# Editing a nanobody against a bacterial RNA-binding protein

The target is an RNA-binding protein from Pseudomonadota, or possibly one domain of it: MDVKQQQKLKAQAHSLKPVVLMGEKGLTENVILEIDLALASHQLIKVKVGRLPKEEKQQIASEITQATRSELVQIIGNILVLYRRNPNKEKI

The binder is a 116-residue nanobody that starts as: QLQLVESGGGLVQAGGSMRLSCAASGSVDYFNWGWHRQAPGKQRELVAAIKSDGTYYDDSVKGRFTISRDNTKNTVYLQMNSLKVEDTAVYYCARLRVLSLRPTYWGQGTQVTVSS

Computed backbone of the complex, before any changes:
């Protein structure tokens, strides 16, 4: 993802609300499935993660992006902004 | 940086029991954990893992070893019962990836020696 695309996605994400909340069980296969489905539907989503140190949030983001073949746009507090192009949907 | 410190190893007679502890410098709530062992001249192998939705045990330790965690102490445990000489190894705690059993962080290890 180039810098220009990333800046566009950050701007588009600003008004979004989280559509996936990572609960007390943390990062599970069910959470991964939920994120995958949300990315397929919306291409750009917010995921609320637990209250964790920055390094651990980055590691959770890496696990999610590898599992869902998505890209991390940014981390804002306890929110991960994720992007995955769906060629069957309008380009955003 | 995540640090993992194993303890509780030592010398034990065959048929005996031992509990290993893995103290993590961060939360154990949101991640998966494993115990691996490396016998002399062999590759490091996964013997037990704990995930949010279940546990895994290698066939060689099933029914004898139990992995658990205590989120209030940031600690992962391996209870080892009915120990055999073949269980002699250095035991390592590891943090694992979500969708595989591949380790991403390792402790320094603790020696377990089972004598007949």
């Amino acid at each position: 993802m180039d810098v220009k695309q990333q800046q566009k996605l950050k701007a588009q994400a600003h008004s979004l609300k989280p559509v996936v909340l990572m609960g007390e069980k943390g990062l599970t296969e069910n959470v991964i499935l939920e994120i995958d489905l949300a990315l397929a539907s919306h291409q750009l989503i917010k995921v609320k993660v637990g209250r964790l140190p920055k390094e651990e949030k980055q590691q959770i983001a890496s696990e999610i992006t590898q599992a869902t073949r998505s890209e991390l746009v940014q981390i804002i507090g306890n929110i991960l902004v994720l992007y995955r192009r769906n060629p069957n949907k309008e380009k955003i | 940086q995540l640090q993992l410190v194993e303890s509780g190893g030592g010398l034990v007679q065959a048929g005996g029991s031992m509990r290993l502890s893995c103290a993590a410098s961060g939360s154990v709530d949101y991640f998966n954990w494993g115990w691996h062992r490396q016998a002399p001249g062999k590759q490091r192998e996964l013997v037990a893992a704990i995930k949010s939705d279940g546990t895994y045990y290698d066939d060689s330790v099933k029914g004898r070893f139990t992995i658990s965690r205590d989120n209030t102490k940031n600690t992962v445990y391996l209870q080892m019962n009915s120990l055999k000489v073949e269980d002699t190894a250095v035991y390592y705690c590891a943090r694992l990836r979500v969708l595989s059993l591949r380790p991403t962080y390792w402790g320094q290890g603790t020696q377990v020696t089972v004598s007949s």

The site spans a target strand and loop at M22–T28, a loop at R51–P53, and helical residues including E29, E56, Q59, I60, E63 and Q66. It mixes hydrophobic side chains with charged and polar ones. Numbering runs sequentially along each chain and follows no antibody scheme.

Every structure and binding effect here is a computed prediction, not a measurement. Each candidate is made from, and compared with, the best design so far: the incumbent.

## R97→L

Binder R97, in CDR3, hydrogen-bonds to target Q66. Would you keep a leucine here or drop it?

Prediction: Drop it; modelled binding suffers.

The candidate finds no reliable pose, so there are no new contacts to inspect. Leucine's side chain cannot hydrogen-bond, which may explain the loss.

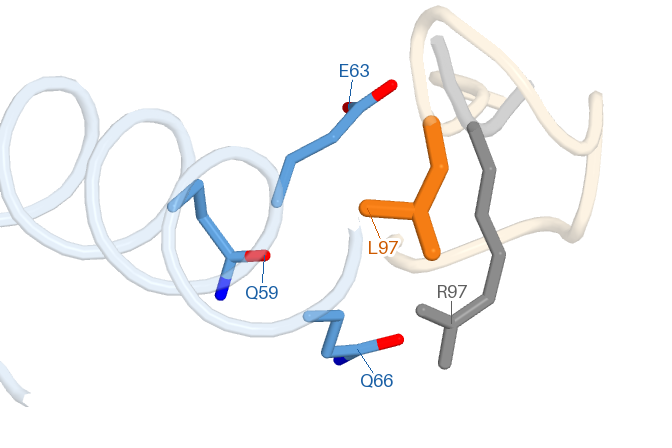
R97→L is shown with the old side chain gray, the new one orange, and target Q59, E63 and Q66 blue. Here and below, any dashes link polar atoms that lie close in one sampled model; the text counts only contacts that most of the models share.

## D29→R

Binder D29, in CDR1, has no consistent target contact. Would an arginine candidate outcompete the incumbent?

Prediction: Yes, plausibly it would.

R29 only grazes target E24. Elsewhere, binder R97 gains a salt bridge to target E63, and binder V98 meets target I32. Swapping negative for positive charge probably suits the acidic neighbour. D29→R is carried forward.

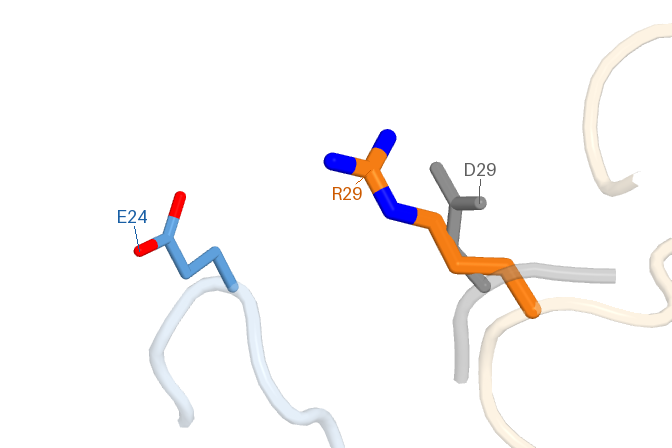
D29→R is shown with target E24.

## R95→E

Binder R95, in CDR3, hydrogen-bonds to target Q59. How does a glutamate candidate fare against the incumbent?

Prediction: It fares far worse.

No dependable pose emerges. Glutamate is shorter and cannot donate arginine's hydrogen bond, and its charge may be unwelcome near target E63.

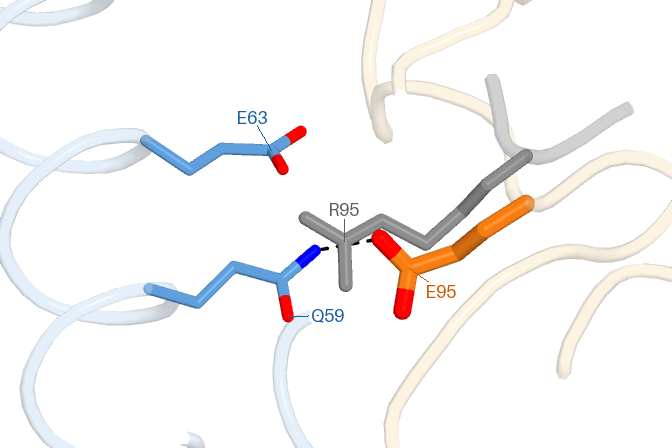
R95→E is shown with target Q59 and E63.

## R29→K

Binder R29 brushes target E24. Is lysine a neutral change for binding?

Prediction: Yes, it is expected to be about neutral.

K29 forms a salt bridge with target E24 without any clear benefit, suggesting that charge here matters more than a particular pairing. R29 stays.

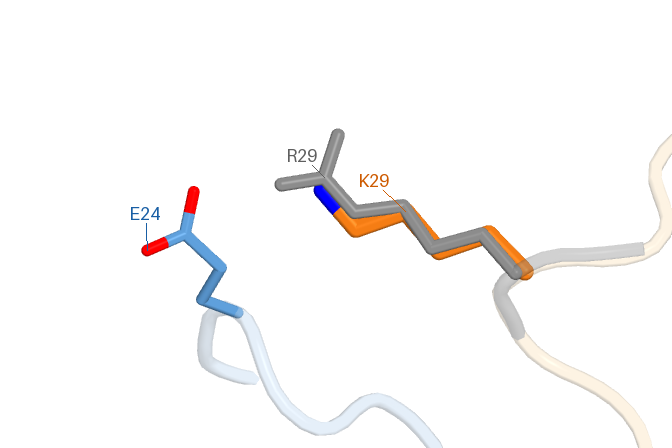
R29→K is shown with target E24.

## R97→L alongside R29

Binder R97 now has a salt bridge to target E63 as well as its hydrogen bond to Q66. What happens to binding with leucine in this setting?

Prediction: Computed binding likely goes down.

L97 rests against target E63, and binder V98 trades target I32 for E63. Nonpolar contact seems a poor substitute for arginine's polar bonds.

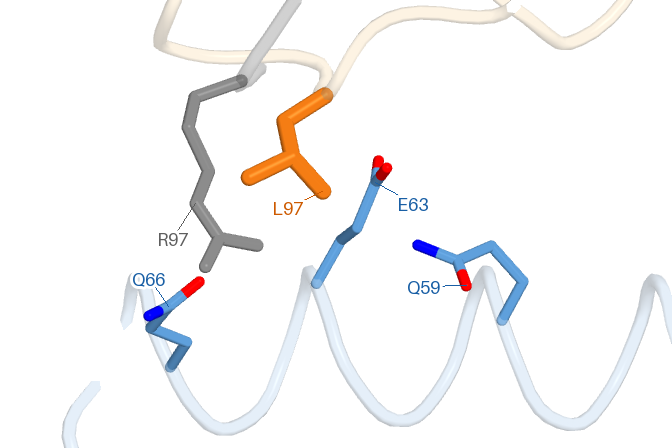
R97→L is shown with target Q59, E63 and Q66.

## R97→N

Asparagine puts a short, polar side chain where binder R97 reaches target E63 and Q66. Would you keep it or drop it?

Prediction: Drop it; predicted binding weakens.

N97 hardly reaches target E63 and misses Q66. Binder S52 gains contact with target K25, and binder D53 no longer sits close to the like-charged target E29, but these shifts do not compensate. Polarity without length or charge appears insufficient.

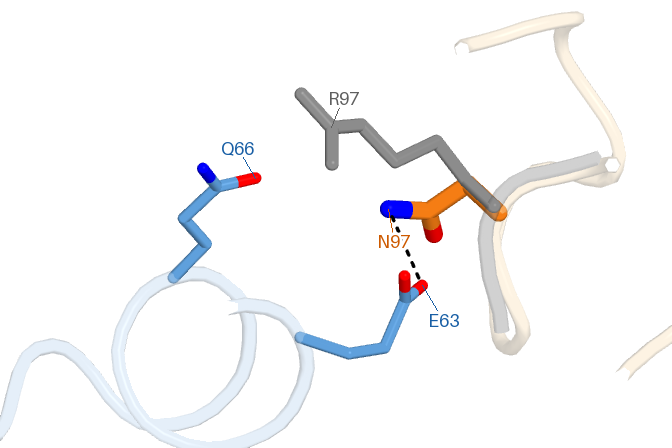
R97→N is shown with target E63 and Q66.

## R95→F

An aromatic ring replaces binder R95, the hydrogen-bond partner of target Q59. Would this candidate outcompete the incumbent?

Prediction: No, it would plausibly lose.

F95 lies against target Q59 and E63, and binder D53 is again relieved of its closeness to target E29. Like glutamate, phenylalanine cannot donate the hydrogen bond, a likely shared cost.

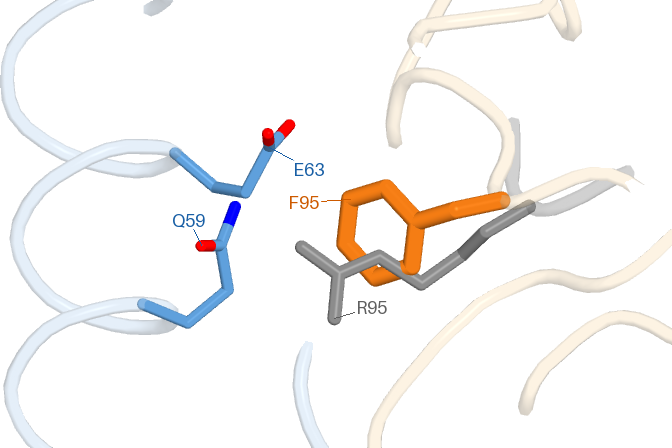
R95→F is shown with target Q59 and E63.

## K51→H

Binder K51, in CDR2, forms a salt bridge with target E29. How does histidine compare?

Prediction: It fares worse.

H51 holds no lasting target contact. Binder V98 and L99 lose target I32 and A67, respectively, although binder S27 and S52 gain target E56 and K25. Histidine is probably too short and too weakly charged to maintain the bridge.

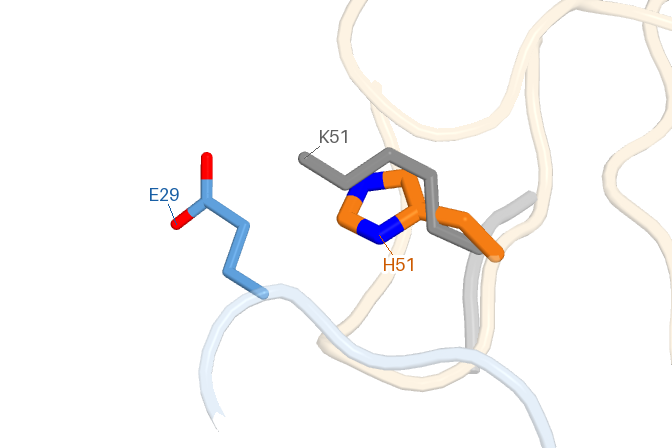
K51→H is shown with target E29.

## F31→H

Binder F31, in CDR1, sits against target Q59 and I60. Is histidine a neutral swap for binding?

Prediction: No, it is predicted to be severely detrimental.

The candidate cannot be placed convincingly on the target. Histidine keeps a ring but is smaller and more polar, which likely suits hydrophobic target I60 poorly.

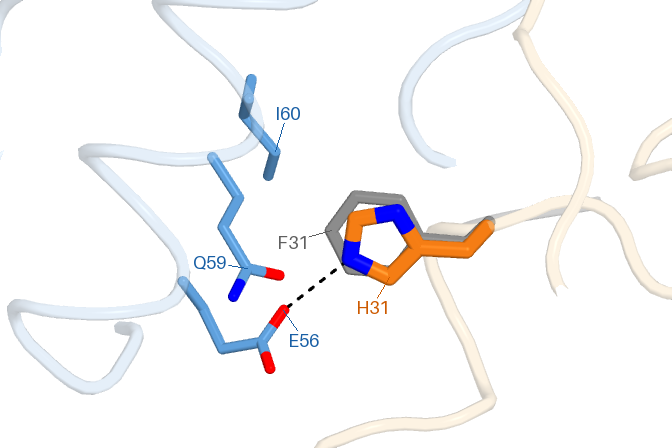
F31→H is shown with target E56, Q59 and I60.

## Y30→F

Binder Y30, in CDR1, nestles against target M22, G26 and L52. What happens to binding when phenylalanine removes its hydroxyl?

Prediction: Modelled binding likely stays put.

F30 keeps the same partners, so the ring appears to matter more than the hydroxyl. The incumbent retains Y30.

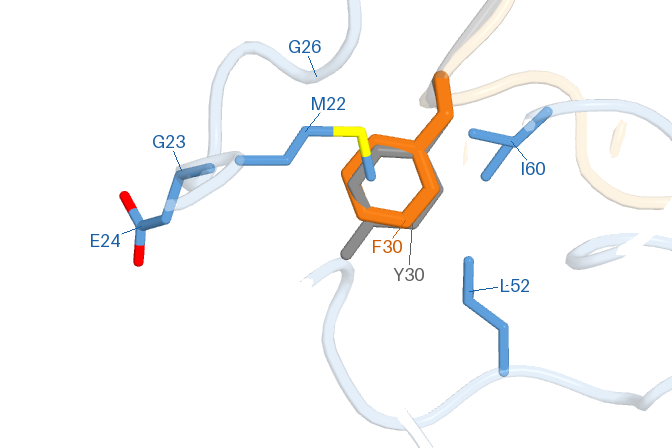
Y30→F is shown with target residues including M22, G26 and L52.

## S52→G

Binder S52, in CDR2, hydrogen-bonds to the backbone of target K25. Would you keep or drop glycine, which has no side chain?

Prediction: Keep it; computed binding improves.

G52 only skims target K25 and T28, but hydrogen bonds appear in CDR1. Binder S27 bonds to target E56, while binder N32 and the backbone of binder Y30 bond to the backbone of target L27. Glycine's small size or flexibility may let the nanobody settle closer. S52→G joins the incumbent.

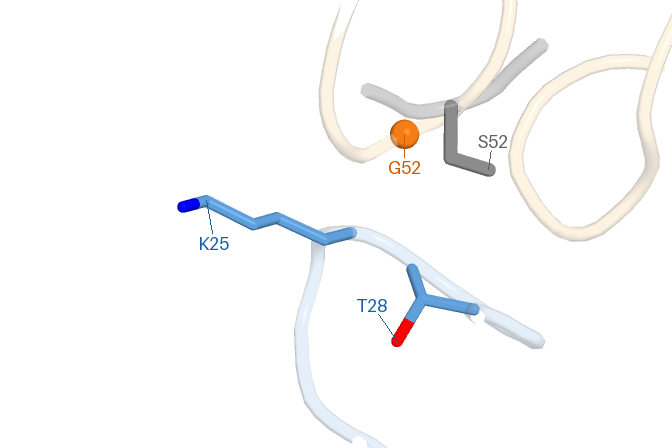
S52→G is shown with target K25 and T28.

## G52→L

Binder G52 makes only glancing contact with target K25 and T28. Would a leucine candidate outcompete the incumbent?

Prediction: No, it would plausibly lose by a wide margin.

L52 presses against target L27 and T28. Binder Y30 and N32 lose their hydrogen bonds to target L27, and binder V98 loses target T28. Bulk here seems to wedge the surfaces apart.

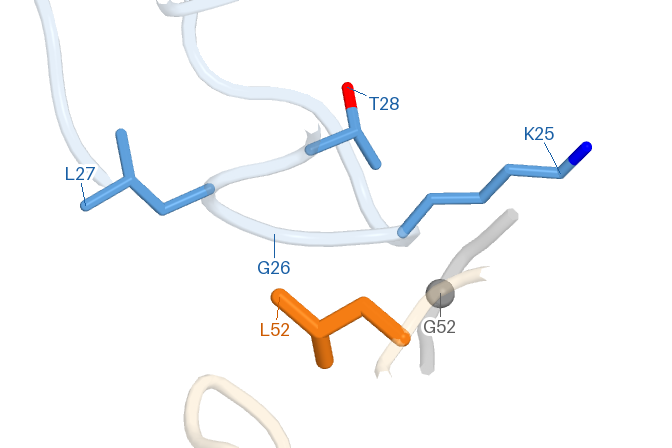
G52→L is shown with target K25, G26, L27 and T28.

## N32→T

Binder N32, in CDR1, hydrogen-bonds to the backbone of target L27. How does threonine fare in its place?

Prediction: It fares better.

T32 has just a faint contact with target L27. Binder F31 loses target Q59, binder L99 loses target A67, and binder R97 loses its salt bridge to target E63. The contacts do not explain the gain. N32→T is carried forward.

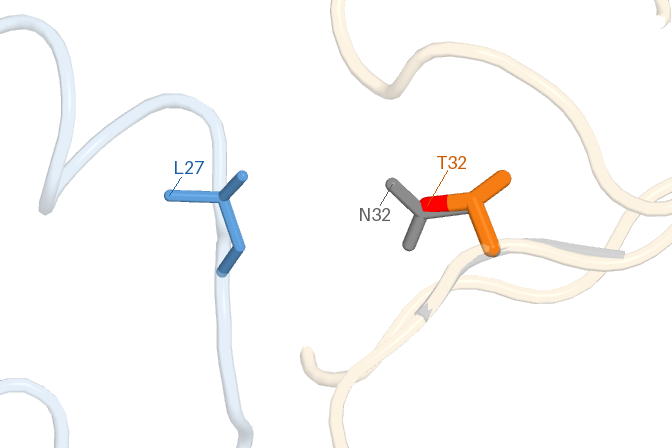
N32→T is shown with target L27.

## F31→N

Binder F31 now leans on target E56 and I60. Is asparagine neutral as far as binding goes?

Prediction: No, the expected harm is large.

As with histidine, no trustworthy pose results. Both outcomes suggest that this position needs a large hydrophobic side chain against target I60.

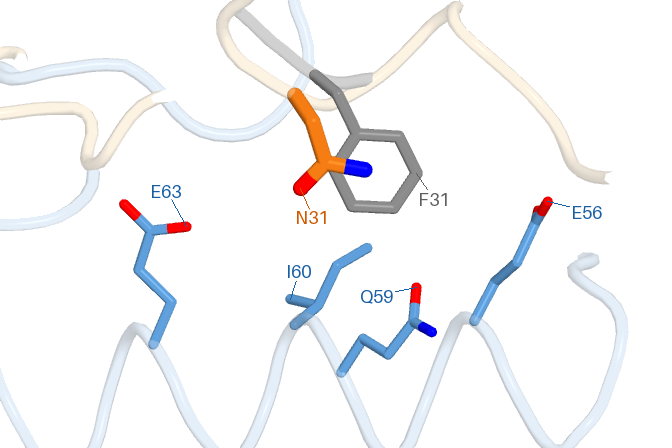
F31→N is shown with target E56, Q59, I60 and E63.

## S27→H

Binder S27, in CDR1, hydrogen-bonds to target E56 through both backbone and side chain. What does histidine do to binding?

Prediction: Modelled binding likely stays about the same.

H27 preserves those bonds and adds close contact with target L52, P53 and E56. Binder D53 gains a hydrogen bond to the backbone of target E29, as does binder Y105 to the side chain of target Q59. The extra contacts bring no evident advantage, and S27 stays.

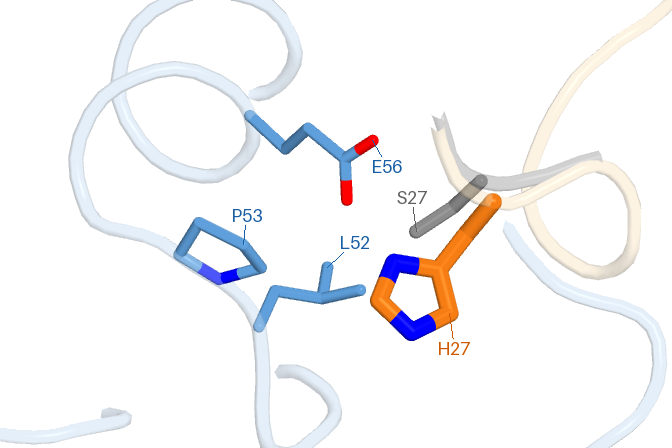
S27→H is shown with target L52, P53 and E56.

## R97→G

Binder R97 now lies along target E63 and still hydrogen-bonds to Q66. Is glycine an edit to keep or drop?

Prediction: Drop it; predicted binding suffers badly.

G97 scarcely meets target E63, although binder V98 gains contact there. Removing the side chain sacrifices both surface contact and the bond to target Q66, and may also loosen CDR3.

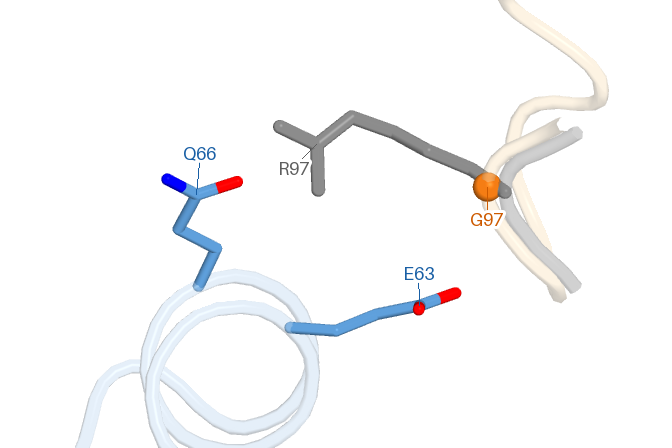
R97→G is shown with target E63 and Q66.

## R97→H

Histidine offers a polar ring where binder R97 spans target E63 and Q66. Would this candidate beat the incumbent to the target?

Prediction: No, it would plausibly lose.

H97 keeps contact with target E63 but lacks the Q66 bond. Binder D53 bonds to the backbone of target E29 and binder L99 regains target A67, apparently too little to replace arginine's reach.

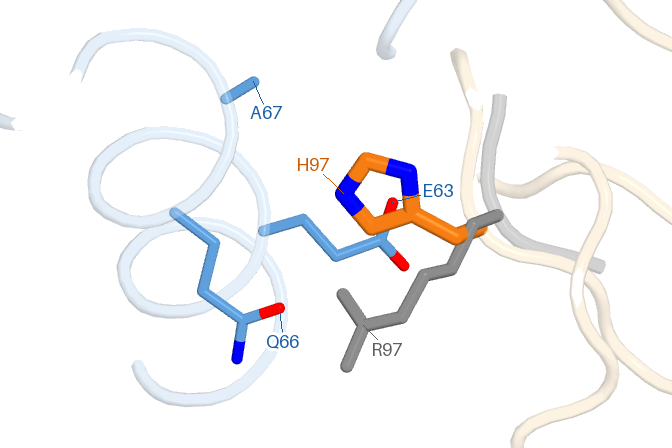
R97→H is shown with target E63, Q66 and A67.

## R97→N alongside T32 and G52

In this incumbent, binder R97 contacts target E63 and Q66 without a salt bridge. How does asparagine fare in that setting?

Prediction: It fares worse.

N97 just brushes target E63. With no salt bridge to lose, the result points to reach and the bond to target Q66 as arginine's likely contribution.

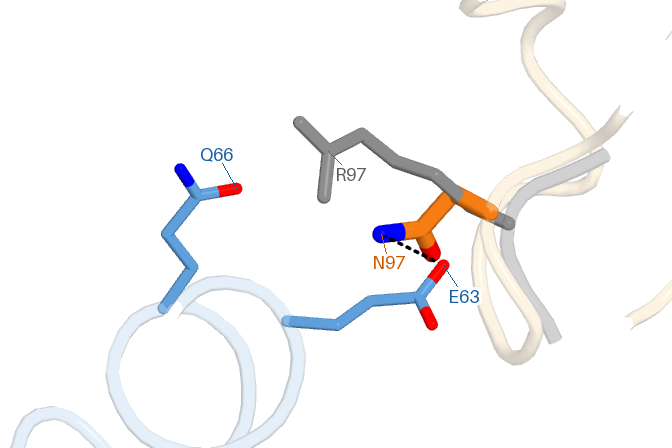
R97→N is shown with target E63 and Q66.

## The design with D29→R, N32→T and S52→G

The best design overall carries these three edits: QLQLVESGGGLVQAGGSMRLSCAASGSVRYFTWGWHRQAPGKQRELVAAIKGDGTYYDDSVKGRFTISRDNTKNTVYLQMNSLKVEDTAVYYCARLRVLSLRPTYWGQGTQVTVSS

It ranks far above the start in predicted binding, and its interface is modelled with confidence.

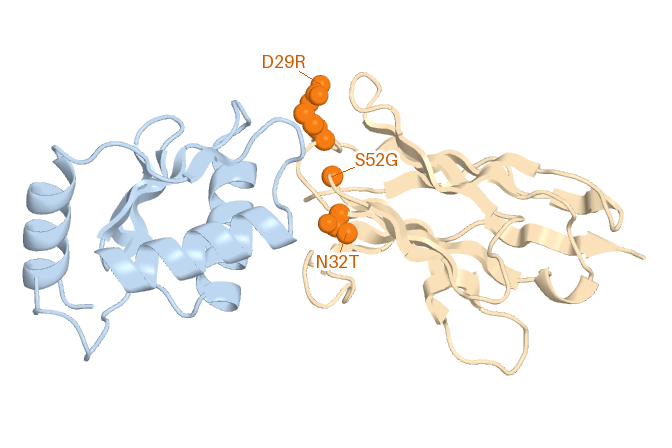
The whole final complex shows the target in pale blue, the binder in pale orange, and side chains that differ from the start as orange spheres.

## What this target wants

The predictions favor aromatic side chains in CDR1: tyrosine or phenylalanine at binder position 30, against target M22, G26 and L52, and phenylalanine at 31, against target I60. Binder V98 and L99 also cover target L27–E29, though no edit tests them.

Around these, long, positively charged side chains do best. Binder K51 pairs with target E29, while binder R95 and R97 hydrogen-bond to target Q59 and Q66. Arginine and lysine serve about equally at binder position 29, near target E24.

The predictions also favor glycine at binder position 52, probably because it leaves room for backbone pairing with target L27, and threonine over asparagine at 32, for unclear reasons. Binder position 27 accepts serine or histidine, each bonding to target E56.

On the binder, they argue against polar replacements at 31, bulk at 52, acidic residues at 29 or 95, and giving up the long basic side chains at 51, 95 or 97. Added contacts alone are a poor guide to better predicted binding.